The target was a DUF488 domain-containing protein, or possibly one domain of it, from a candidate division WOR-3 bacterium: MLKLIYTLGTGTRGIDNFLKIIKNFHIETVVDVRRFPTSKIEDFKKERLLLRCLKEGIEYIHLGDELGGYRKGGYEKWTKSDAFKSGIDKVAKIANNKIVCIICAETLPWKCHRRFIGKKLLTMGYRVIHIIDEKHTWVPKNESSKQMAFK

The starting binder was an antibody Fv: VH: QVQLVQSGAEVKKPGASVKLSCKASGFTLADDYVSWVRQAPGQGLEWMGEIDLIDNETNYAQKFQGRVTITADTSTSTAYMELSSLRSEDTAVYYCARHPPQIYSVVTGNPVNDRVSWGQGTLVTVSS VL: DIQMTQSPSSLSASVGDKVTITCHASQGIRNYLAWYQQKPGKAPKPLIYAASNLQSGVPSRFSGGGSGADYTLTISSLQPEDFATYYCQQFYTYPYTFGQGTKVEIK

Predicted structure:
Amino acid sequence: MLKLIYTLGTGTRGIDNFLKIIKNFHIETVVDVRRFPTSKIEDFKKERLLLRCLKEGIEYIHLGDELGGYRKGGYEKWTKSDAFKSGIDKVAKIANNKIVCIICAETLPWKCHRRFIGKKLLTMGYRVIHIIDEKHTWVPKNESSKQMAFK
Amino acid sequence: QVQLVQSGAEVKKPGASVKLSCKASGFTLADDYVSWVRQAPGQGLEWMGEIDLIDNETNYAQKFQGRVTITADTSTSTAYMELSSLRSEDTAVYYCARHPPQIYSVVTGNPVNDRVSWGQGTLVTVSS
Amino acid sequence: DIQMTQSPSSLSASVGDKVTITCHASQGIRNYLAWYQQKPGKAPKPLIYAASNLQSGVPSRFSGGGSGADYTLTISSLQPEDFATYYCQQFYTYPYTFGQGTKVEIK
């Protein structure tokens, strides 16, 4: 049975809009895959984001060491590492029981390392939907018929 | 102004190869899909293949597999199509077309964001 | 490969007529279908995306419908500039095949 995993970028949106999106998709656990979970927006710094998620009953987990970007040799090479595989297994374990959203900074998923995380999860049998905003999503063009990305 | 500008007409002999270019003007080819479509005189449109610049993947129609190569140079925002072992039936106008990343509606689940841009076409004539 | 079959192959119509063109896919394509208009010597012009979504700048007299394997393009009141050849294309799975075209001519 395929489980659904979401991704979302913090982008330039405010925390209230971010949490509205998270709640509209019924997300229970946020997995932060920023290597360096900081931001010009105070509420998206790791400690503040944890507290804001907790206030809404949403679990926050940081997997930046395993799944974060900024990797020597590029992120695609990083996807072959033991650390990446370990991070993926942790996400998969959570997703079997909870509605999970992977988050990073970039608004546009095709510009973000989270697309590689999504590709790996797809090969493991998950559906992956990249959220852009409250009304729009993205799935890679050649994957859309395979995932039945439309609900 | 957003447009795709294709290279000029070509005249080739059977057995030769042709390499056509398709340059983005007014935007950059970065996270896009570029397809090539041909149209023989008096005939319909025939999809040849596509390059996915997000994932750096190509897909070709079976008819052209082994003869067609689609590439892109993102530093110059130019896509290319090379067709080898030309025959007289390859005489056609060749179009490039660009699609942006495909966006979906949460409400309907349908694709909603397809701003397709077409090049002006390049005539390739293959005659002995 | 998904075969796309348009009907009719050609038609003659007068200005003001309602014109309907059908496109049949050899399997269901889940609304992954586009319609194009092409005039002689010109590149195809996008009309309809995802079976029913009107492209920006396309007159409201054009509409798309259907689902599954069967789709339609409708021109509610034909105008002089609408005499052209129309193509459907599926983008459900590679290769992204076209229909053979429907030529709309002045009666």
């Amino acid at each position: 049975m395929l489980k659904l995993i979401y991704t979302l970028g913090t982008g330039t949106r405010g925390i209230d809009n971010f949490l509205k999106i998270i709640k509209n998709f019924h997300i229970e656990t946020v997995v932060d895959v920023r290597r360096f979970p900081t931001s010009k927006i105070e509420d998206f710094k790791k400690e503040r984001l944890l507290l804001r998620c907790l206030k809404e009953g949403i679990e926050y987990i940081h997997l930046g060491d395993e799944l974060g970007g900024y990797r020597k040799g590029g992120y695609e090479k990083w996807t072959k590492s033991d650390a990446f595989k370990s991070g993926i297994d942790k996400v998969a374990k959570i997703a079997n029981n909870k509605i999970v959203c992977i988050i990073c900074a970039e608004t546009l998923p095709w510009k973000c390392h989270r697309r590689f995380i999504g590709k790996k999860l797809l090969t493991m049998g998950y559906r992956v939907i990249h959220i852009i905003d409250e009304k729009h999503t993205w799935v890679p063009k050649n994957e859309s018929s395979k995932q039945m990305a439309f609900k | 102004q957003v447009q795709l500008v294709q290279s000029g007409a070509e005249v080739k002999k059977p057995g030769a190869s042709v390499k056509l270019s398709c340059k983005a003007s007014g935007f950059t080819l970065a996270d896009d899909y570029v397809s090539w479509v041909r149209q023989a005189p008096g005939q319909g449109l025939e999809w040849m293949g596509e390059i996915d610049l997000i994932d750096n993947e190509t897909n070709y129609a079976q008819k052209f597999q082994g003869r067609v190569t689609i590439t892109a140079d993102t530093s110059t925002s130019t896509a290319y199509m090379e067709l080898s072992s030309l025959r007289s039936e390859d005489t056609a106008v060749y179009y490039c077309a660009r699609h942006p990343p495909q966006i979906y509606s949460v409400v309907t689940g349908n694709p909603v964001n397809d701003r397709v841009s077409w090049g002006q076409g390049t005539l390739v004539t293959v005659s002995s | 490969d998904i075969q796309m079959t348009q009907s009719p192959s050609s038609l003659s119509a007068s200005v003001g007529d309602k014109v309907t063109i059908t496109c049949h896919a050899s399997q269901g394509i889940r609304n992954y279908l586009a319609w194009y208009q092409q005039k002689p010597g010109k590149a195809p012009k996008p009309l309809i995306y995802a079976a029913s979504n009107l492209q920006s700048g396309v007159p409201s007299r054009f509409s798309g419908g259907g689902s599954g394997a069967d789709y339609t393009l409708t021109i509610s009141s034909l105008q002089p500039e609408d005499f052209a050849t129309y193509y459907c294309q599926q983008f459900y799975t590679y290769p992204y095949t076209f229909g053979q075209g429907t030529k709309v001519e002045i009666k």

Residues are numbered sequentially along each chain, with the binder's marked VH or VL and all others belonging to the target. The site combined a strand (His136 to Trp138), its flanking loops and nearby helices. It offered aromatic surface at Phe25, Trp110 and Trp138, and positive charge at Lys111, Arg115, Lys119 and Lys141. CDR-H3 lay along the strand, CDR-H1 and CDR-H2 met the basic residues, and VL touched the stretch from Lys141 to Met148. All structures and binding effects described here were computed, not measured.

The first candidate combined VH I54E, VH D55E and VL R30Y, and computed binding fell sharply. In the parent sequence, the best design so far, VH Ile54 packed against Trp110 and Arg115, VH Asp55 formed salt bridges with Arg115 and Lys119, and VL Arg30 rested on Met148. The candidate had no reliable pose. Putting a charge against Trp110 may have been costly, but simultaneous substitutions cannot be judged separately.

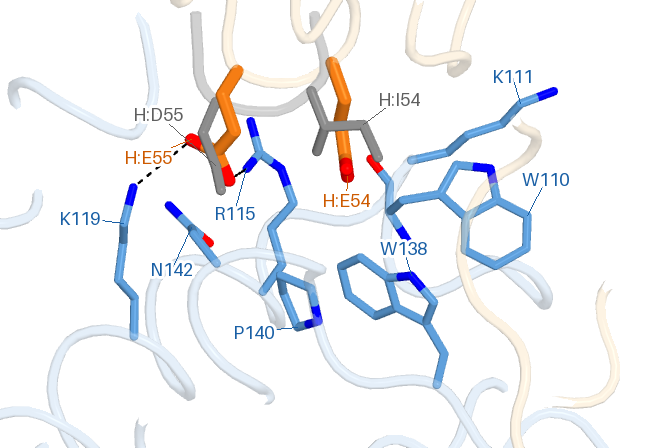
VH I54E and D55E near Trp110, Arg115 and Lys119, with old side chains gray, new ones orange and target residues blue. These views use one predicted model apiece and draw its polar contacts as dashes; the text goes by what most predictions agree on, which may be fewer bonds.

With VH I54G, I103M and G109F, computed binding dropped steeply and no dependable pose emerged. VH Ile103 had nestled among Trp110, Ile132, His136 and Trp138, while VH Gly109 had no lasting contact. Exchanging both branched isoleucines, for glycine and flexible methionine, plausibly loosened the packing around Trp110.

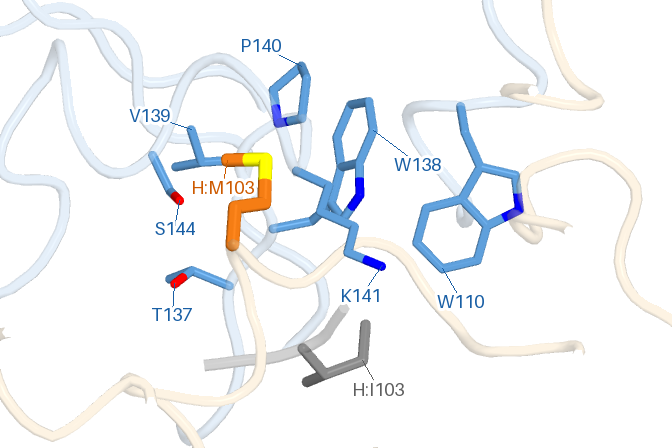
VH I103M near Trp110 and Trp138, laid onto the parent's pose.

Pairing VH Y104T with VL Y32Q lowered computed binding. VH Thr104 kept the backbone hydrogen bond with Thr137 but lost the tyrosine's bond to Ser144. VL Gln32 hydrogen-bonded to Ser144, where its predecessor had packed. A polar contact may have been a poor exchange for that ring's surface.

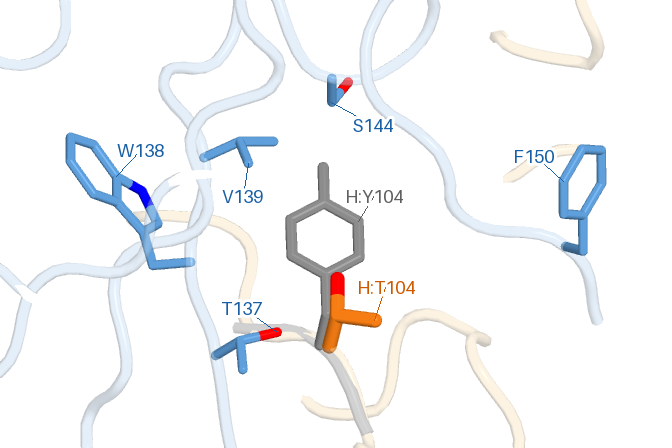
VH Y104T beside Thr137 and Ser144.

VH P101D and V106Y together sent computed binding far down, leaving no trustworthy pose. VH Pro101 had lain against Trp110, and VH Val106 had packed against Phe25, Lys135 and His136 while pairing its backbone with Lys135. Aspartate lacks proline's rigidity and nonpolar surface, and tyrosine may have been too large for the valine's niche.

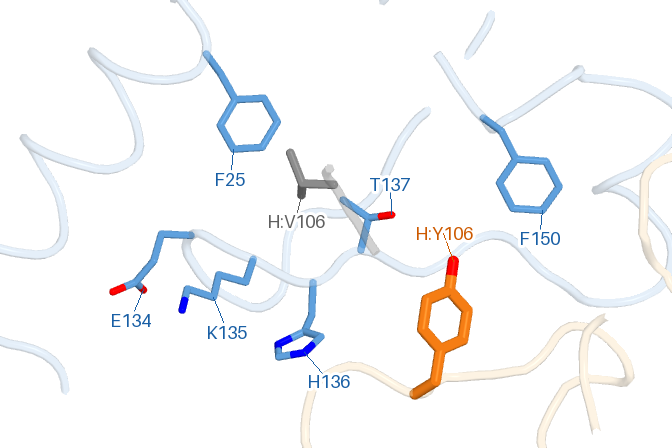
VH V106Y near Phe25, Lys135 and His136, laid onto the parent's pose.

Computed binding held about level with VH D55E and Y104A, which were not kept. The longer VH Glu55 still reached Arg115 and Lys119. VH Ala104 gave up Ser144 but retained the backbone bond with Thr137, and VH Gln102 gained one with Val139. The tyrosine at VH 104 therefore looked dispensable, casting more suspicion on VL Y32Q in the earlier decline.

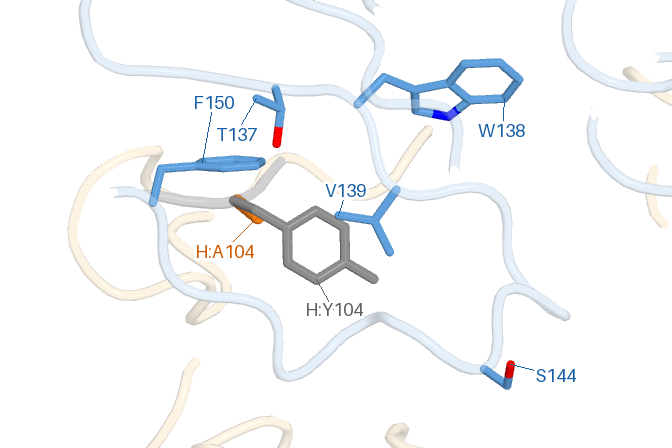
VH Y104A beside Thr137, Val139 and Ser144.

The next candidate carried VH D55E, Q102L and Y104A, and computed binding went up, making it the parent sequence. VH Glu55 and Ala104 behaved as before. Where VH Gln102 had only grazed the strand in the old parent, leucine both packed on Val139 and bonded to its backbone. Only Q102L distinguished this candidate from the previous one, which also had that bond, so the added side-chain contact probably helped. Elsewhere, VH Ile54 reached Trp138 and VH Glu57 paired with Lys119, while VH Ile103 left Ile132.

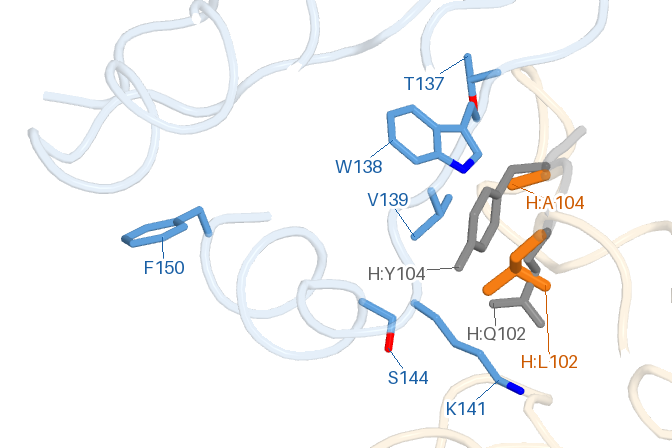
VH Y104A and Q102L along Thr137, Trp138 and Val139.

VH Y33L with P111L raised computed binding, and both were carried forward. VH Leu33 still packed on Lys141, though without the tyrosine's hydrogen bond to its backbone. VH Leu111 brushed Val139, where proline had made no steady contact. The pose shifted: VH Asp31 gained a hydrogen bond to Trp110, VL Tyr32 moved from Ser144 to Lys146, VL Tyr92 made a backbone bond to Lys146, and VH Glu57 lost Lys119 and Asn142. The gain may have come from this resettling as a whole.

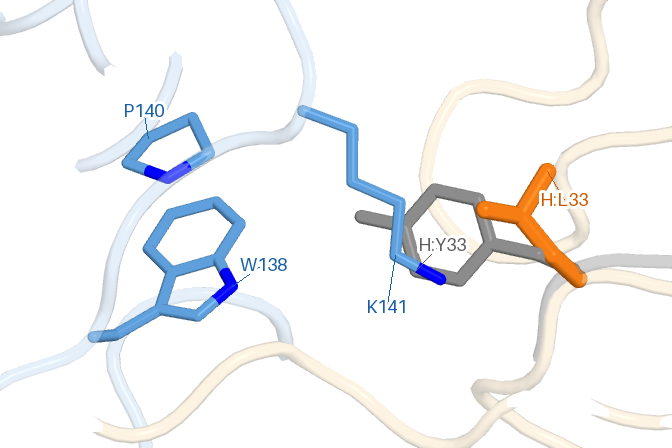
VH Y33L beside Trp138, Pro140 and Lys141.

A large fall in computed binding followed VH A104D and VL T93I. VH Ala104 had paired with the Thr137 backbone, and VL Thr93 had only skimmed Glu143. No pose could be assigned with confidence, though a carboxylate beside paired backbones might have been costly to strip of water.

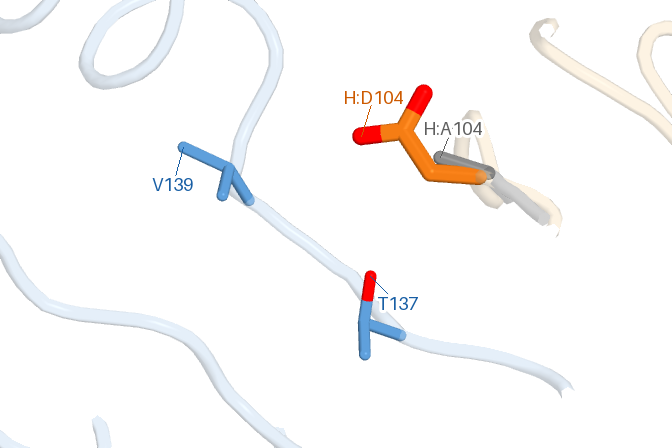
VH A104D near Thr137 and Val139.

For VH D31V with VL R30N and Y92P, computed binding was far lower. VH Val31 still touched Trp110 but lost the hydrogen bond to it and the Lys111 salt bridge. VL Arg30 had hydrogen-bonded to the backbone of Lys146 and Gln147, whereas the shorter asparagine made no lasting contact. VL Pro92 lost the tyrosine's packing on both residues and its backbone bond to Lys146. Much of VL's hold on this helix was gone.

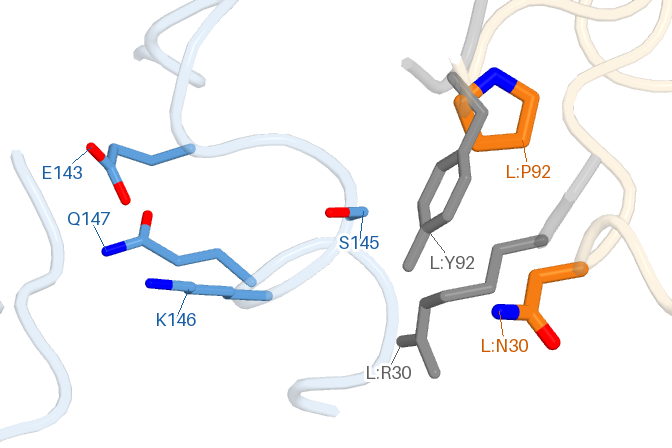
VL Y92P and R30N near Lys146 and Gln147.

Combining VH S105K with VL Y32K and Y92R drove computed binding sharply down. VH 105 remained at the fringe of Lys135, but the pose moved, and both VL positions lost their packing on Lys146. Aromatic rings can lie along a lysine's hydrocarbon stem, whereas the new positive charges were probably repelled by its tip.

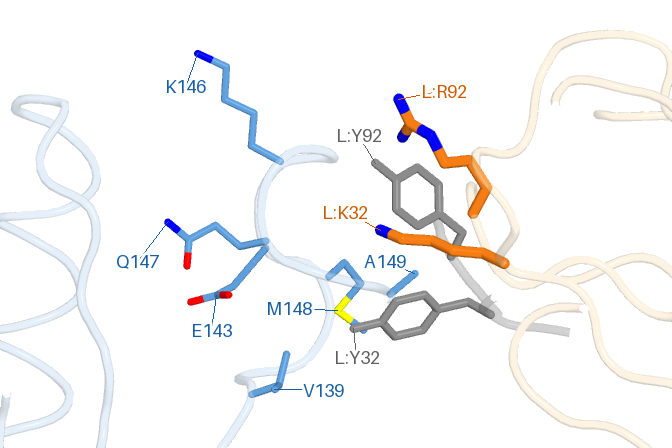
VL Y32K and Y92R near Glu143, Lys146 and Gln147.

VL N53S and Y94L increased computed binding and entered the parent sequence. Neither position, in CDR-L2 and CDR-L3 respectively, touched the target steadily before or after, so their contacts did not explain the gain.

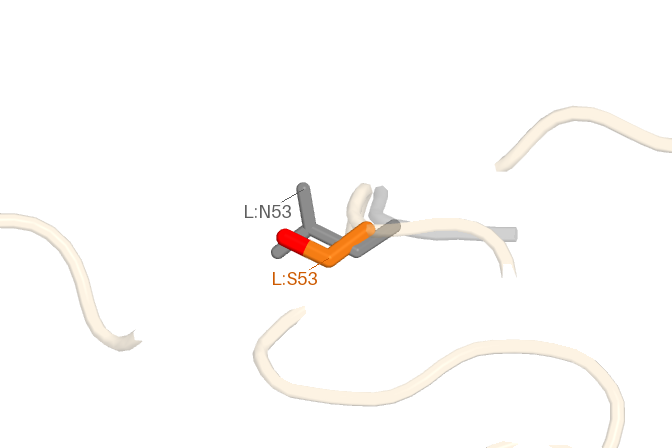
VL N53S, with no target residue close enough to draw.

Computed binding went down a long way with VH D31Q and VL R30Q. VH Gln31 kept the packing and the Trp110 hydrogen bond, losing only the Lys111 salt bridge. VL Gln30 let go of Gln147 and merely grazed Met148. Other VL contacts went too: VL Tyr32 with Phe150, and VL Phe91 and Tyr96 with Lys146. The arginine may have been steadying this whole edge.

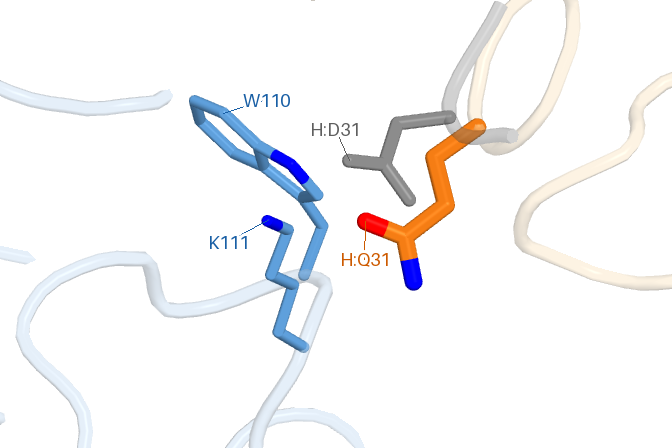
VH D31Q beside Trp110 and Lys111.

VH D31G with L102Y left computed binding essentially unchanged, and the parent sequence stayed. VH Gly31 lost Lys111 and nearly all contact with Trp110. VH Tyr102 preserved the leucine's backbone bond and packing on Val139 and Lys141, and also reached Lys146. Either these changes offset each other or VH Asp31 mattered little, which would point to the VL substitutions in the earlier losses involving VH 31.

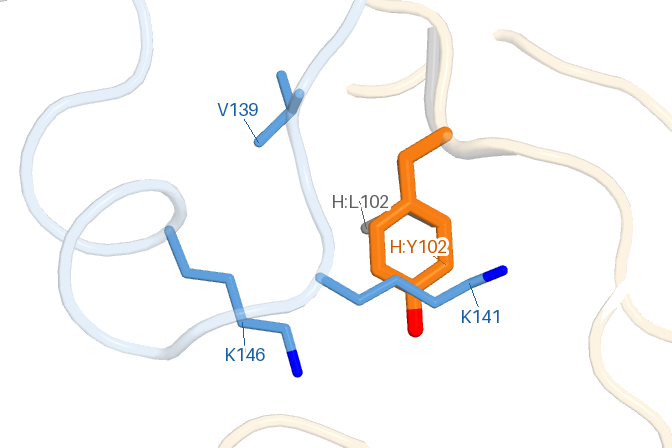
VH L102Y near Val139, Lys141 and Lys146.

Introducing VH L102D and VL T93N made little difference to computed binding, and neither was retained. VH Asp102 kept the Val139 backbone bond and traded packing for a salt bridge with Lys141, apparently a fair exchange. VL Asn93 hydrogen-bonded to Glu143, as threonine had in the parent sequence.

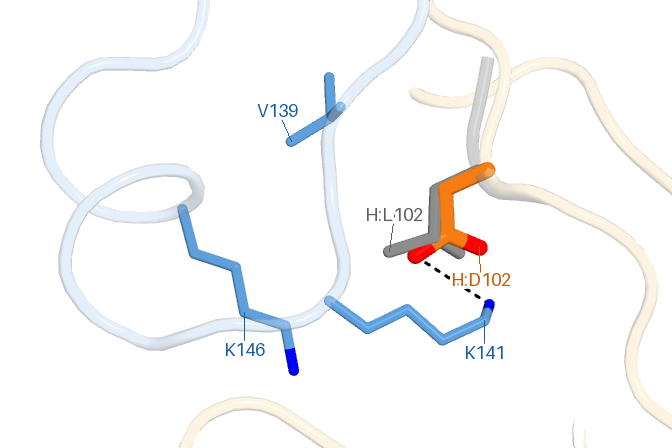
VH L102D near Val139 and Lys141.

The best design carried VH Y33L, D55E, Q102L, Y104A and P111L with VL N53S and Y94L. Its interface was confidently predicted, and its computed binding was far above the start: VH: QVQLVQSGAEVKKPGASVKLSCKASGFTLADDLVSWVRQAPGQGLEWMGEIDLIENETNYAQKFQGRVTITADTSTSTAYMELSSLRSEDTAVYYCARHPPLIASVVTGNLVNDRVSWGQGTLVTVSS VL: DIQMTQSPSSLSASVGDKVTITCHASQGIRNYLAWYQQKPGKAPKPLIYAASSLQSGVPSRFSGGGSGADYTLTISSLQPEDFATYYCQQFYTLPYTFGQGTKVEIK

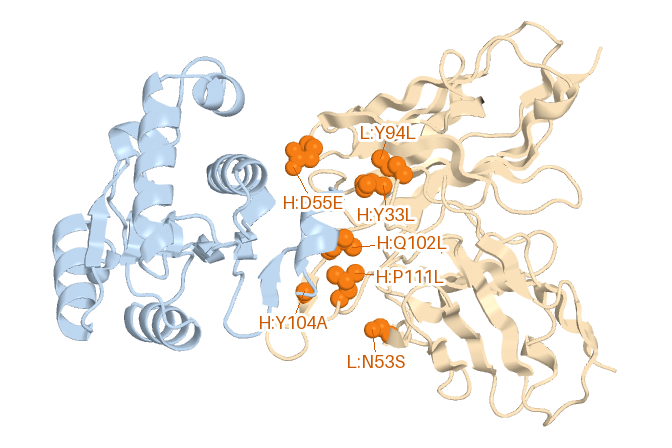
The final complex, with the target pale blue, the binder pale orange and substituted side chains as orange spheres.

The predictions favored a CDR-H3 that paired its backbone with Lys135, Thr137 and Val139 through VH 106, 104 and 102. Alanine sufficed at VH 104, while VH 102 suited a side chain that engaged Val139 or Lys141, by packing or by charge. Compact nonpolar residues at VH 54, 101, 103 and 106 covered the aromatic surface, leucines at VH 33 and 111 met Lys141 and Phe150, and either acid at VH 55 matched Arg115 and Lys119. On the other side, the predictions favored keeping VL Arg30, Tyr32 and Tyr92 against Lys146 and Gln147. The changes to avoid, all inferred from combined substitutions, were acids at VH 54, 101 or 104, reshaping the nonpolar residues around Trp110 and Phe25, replacing VL Arg30, and placing positive charges against Lys146.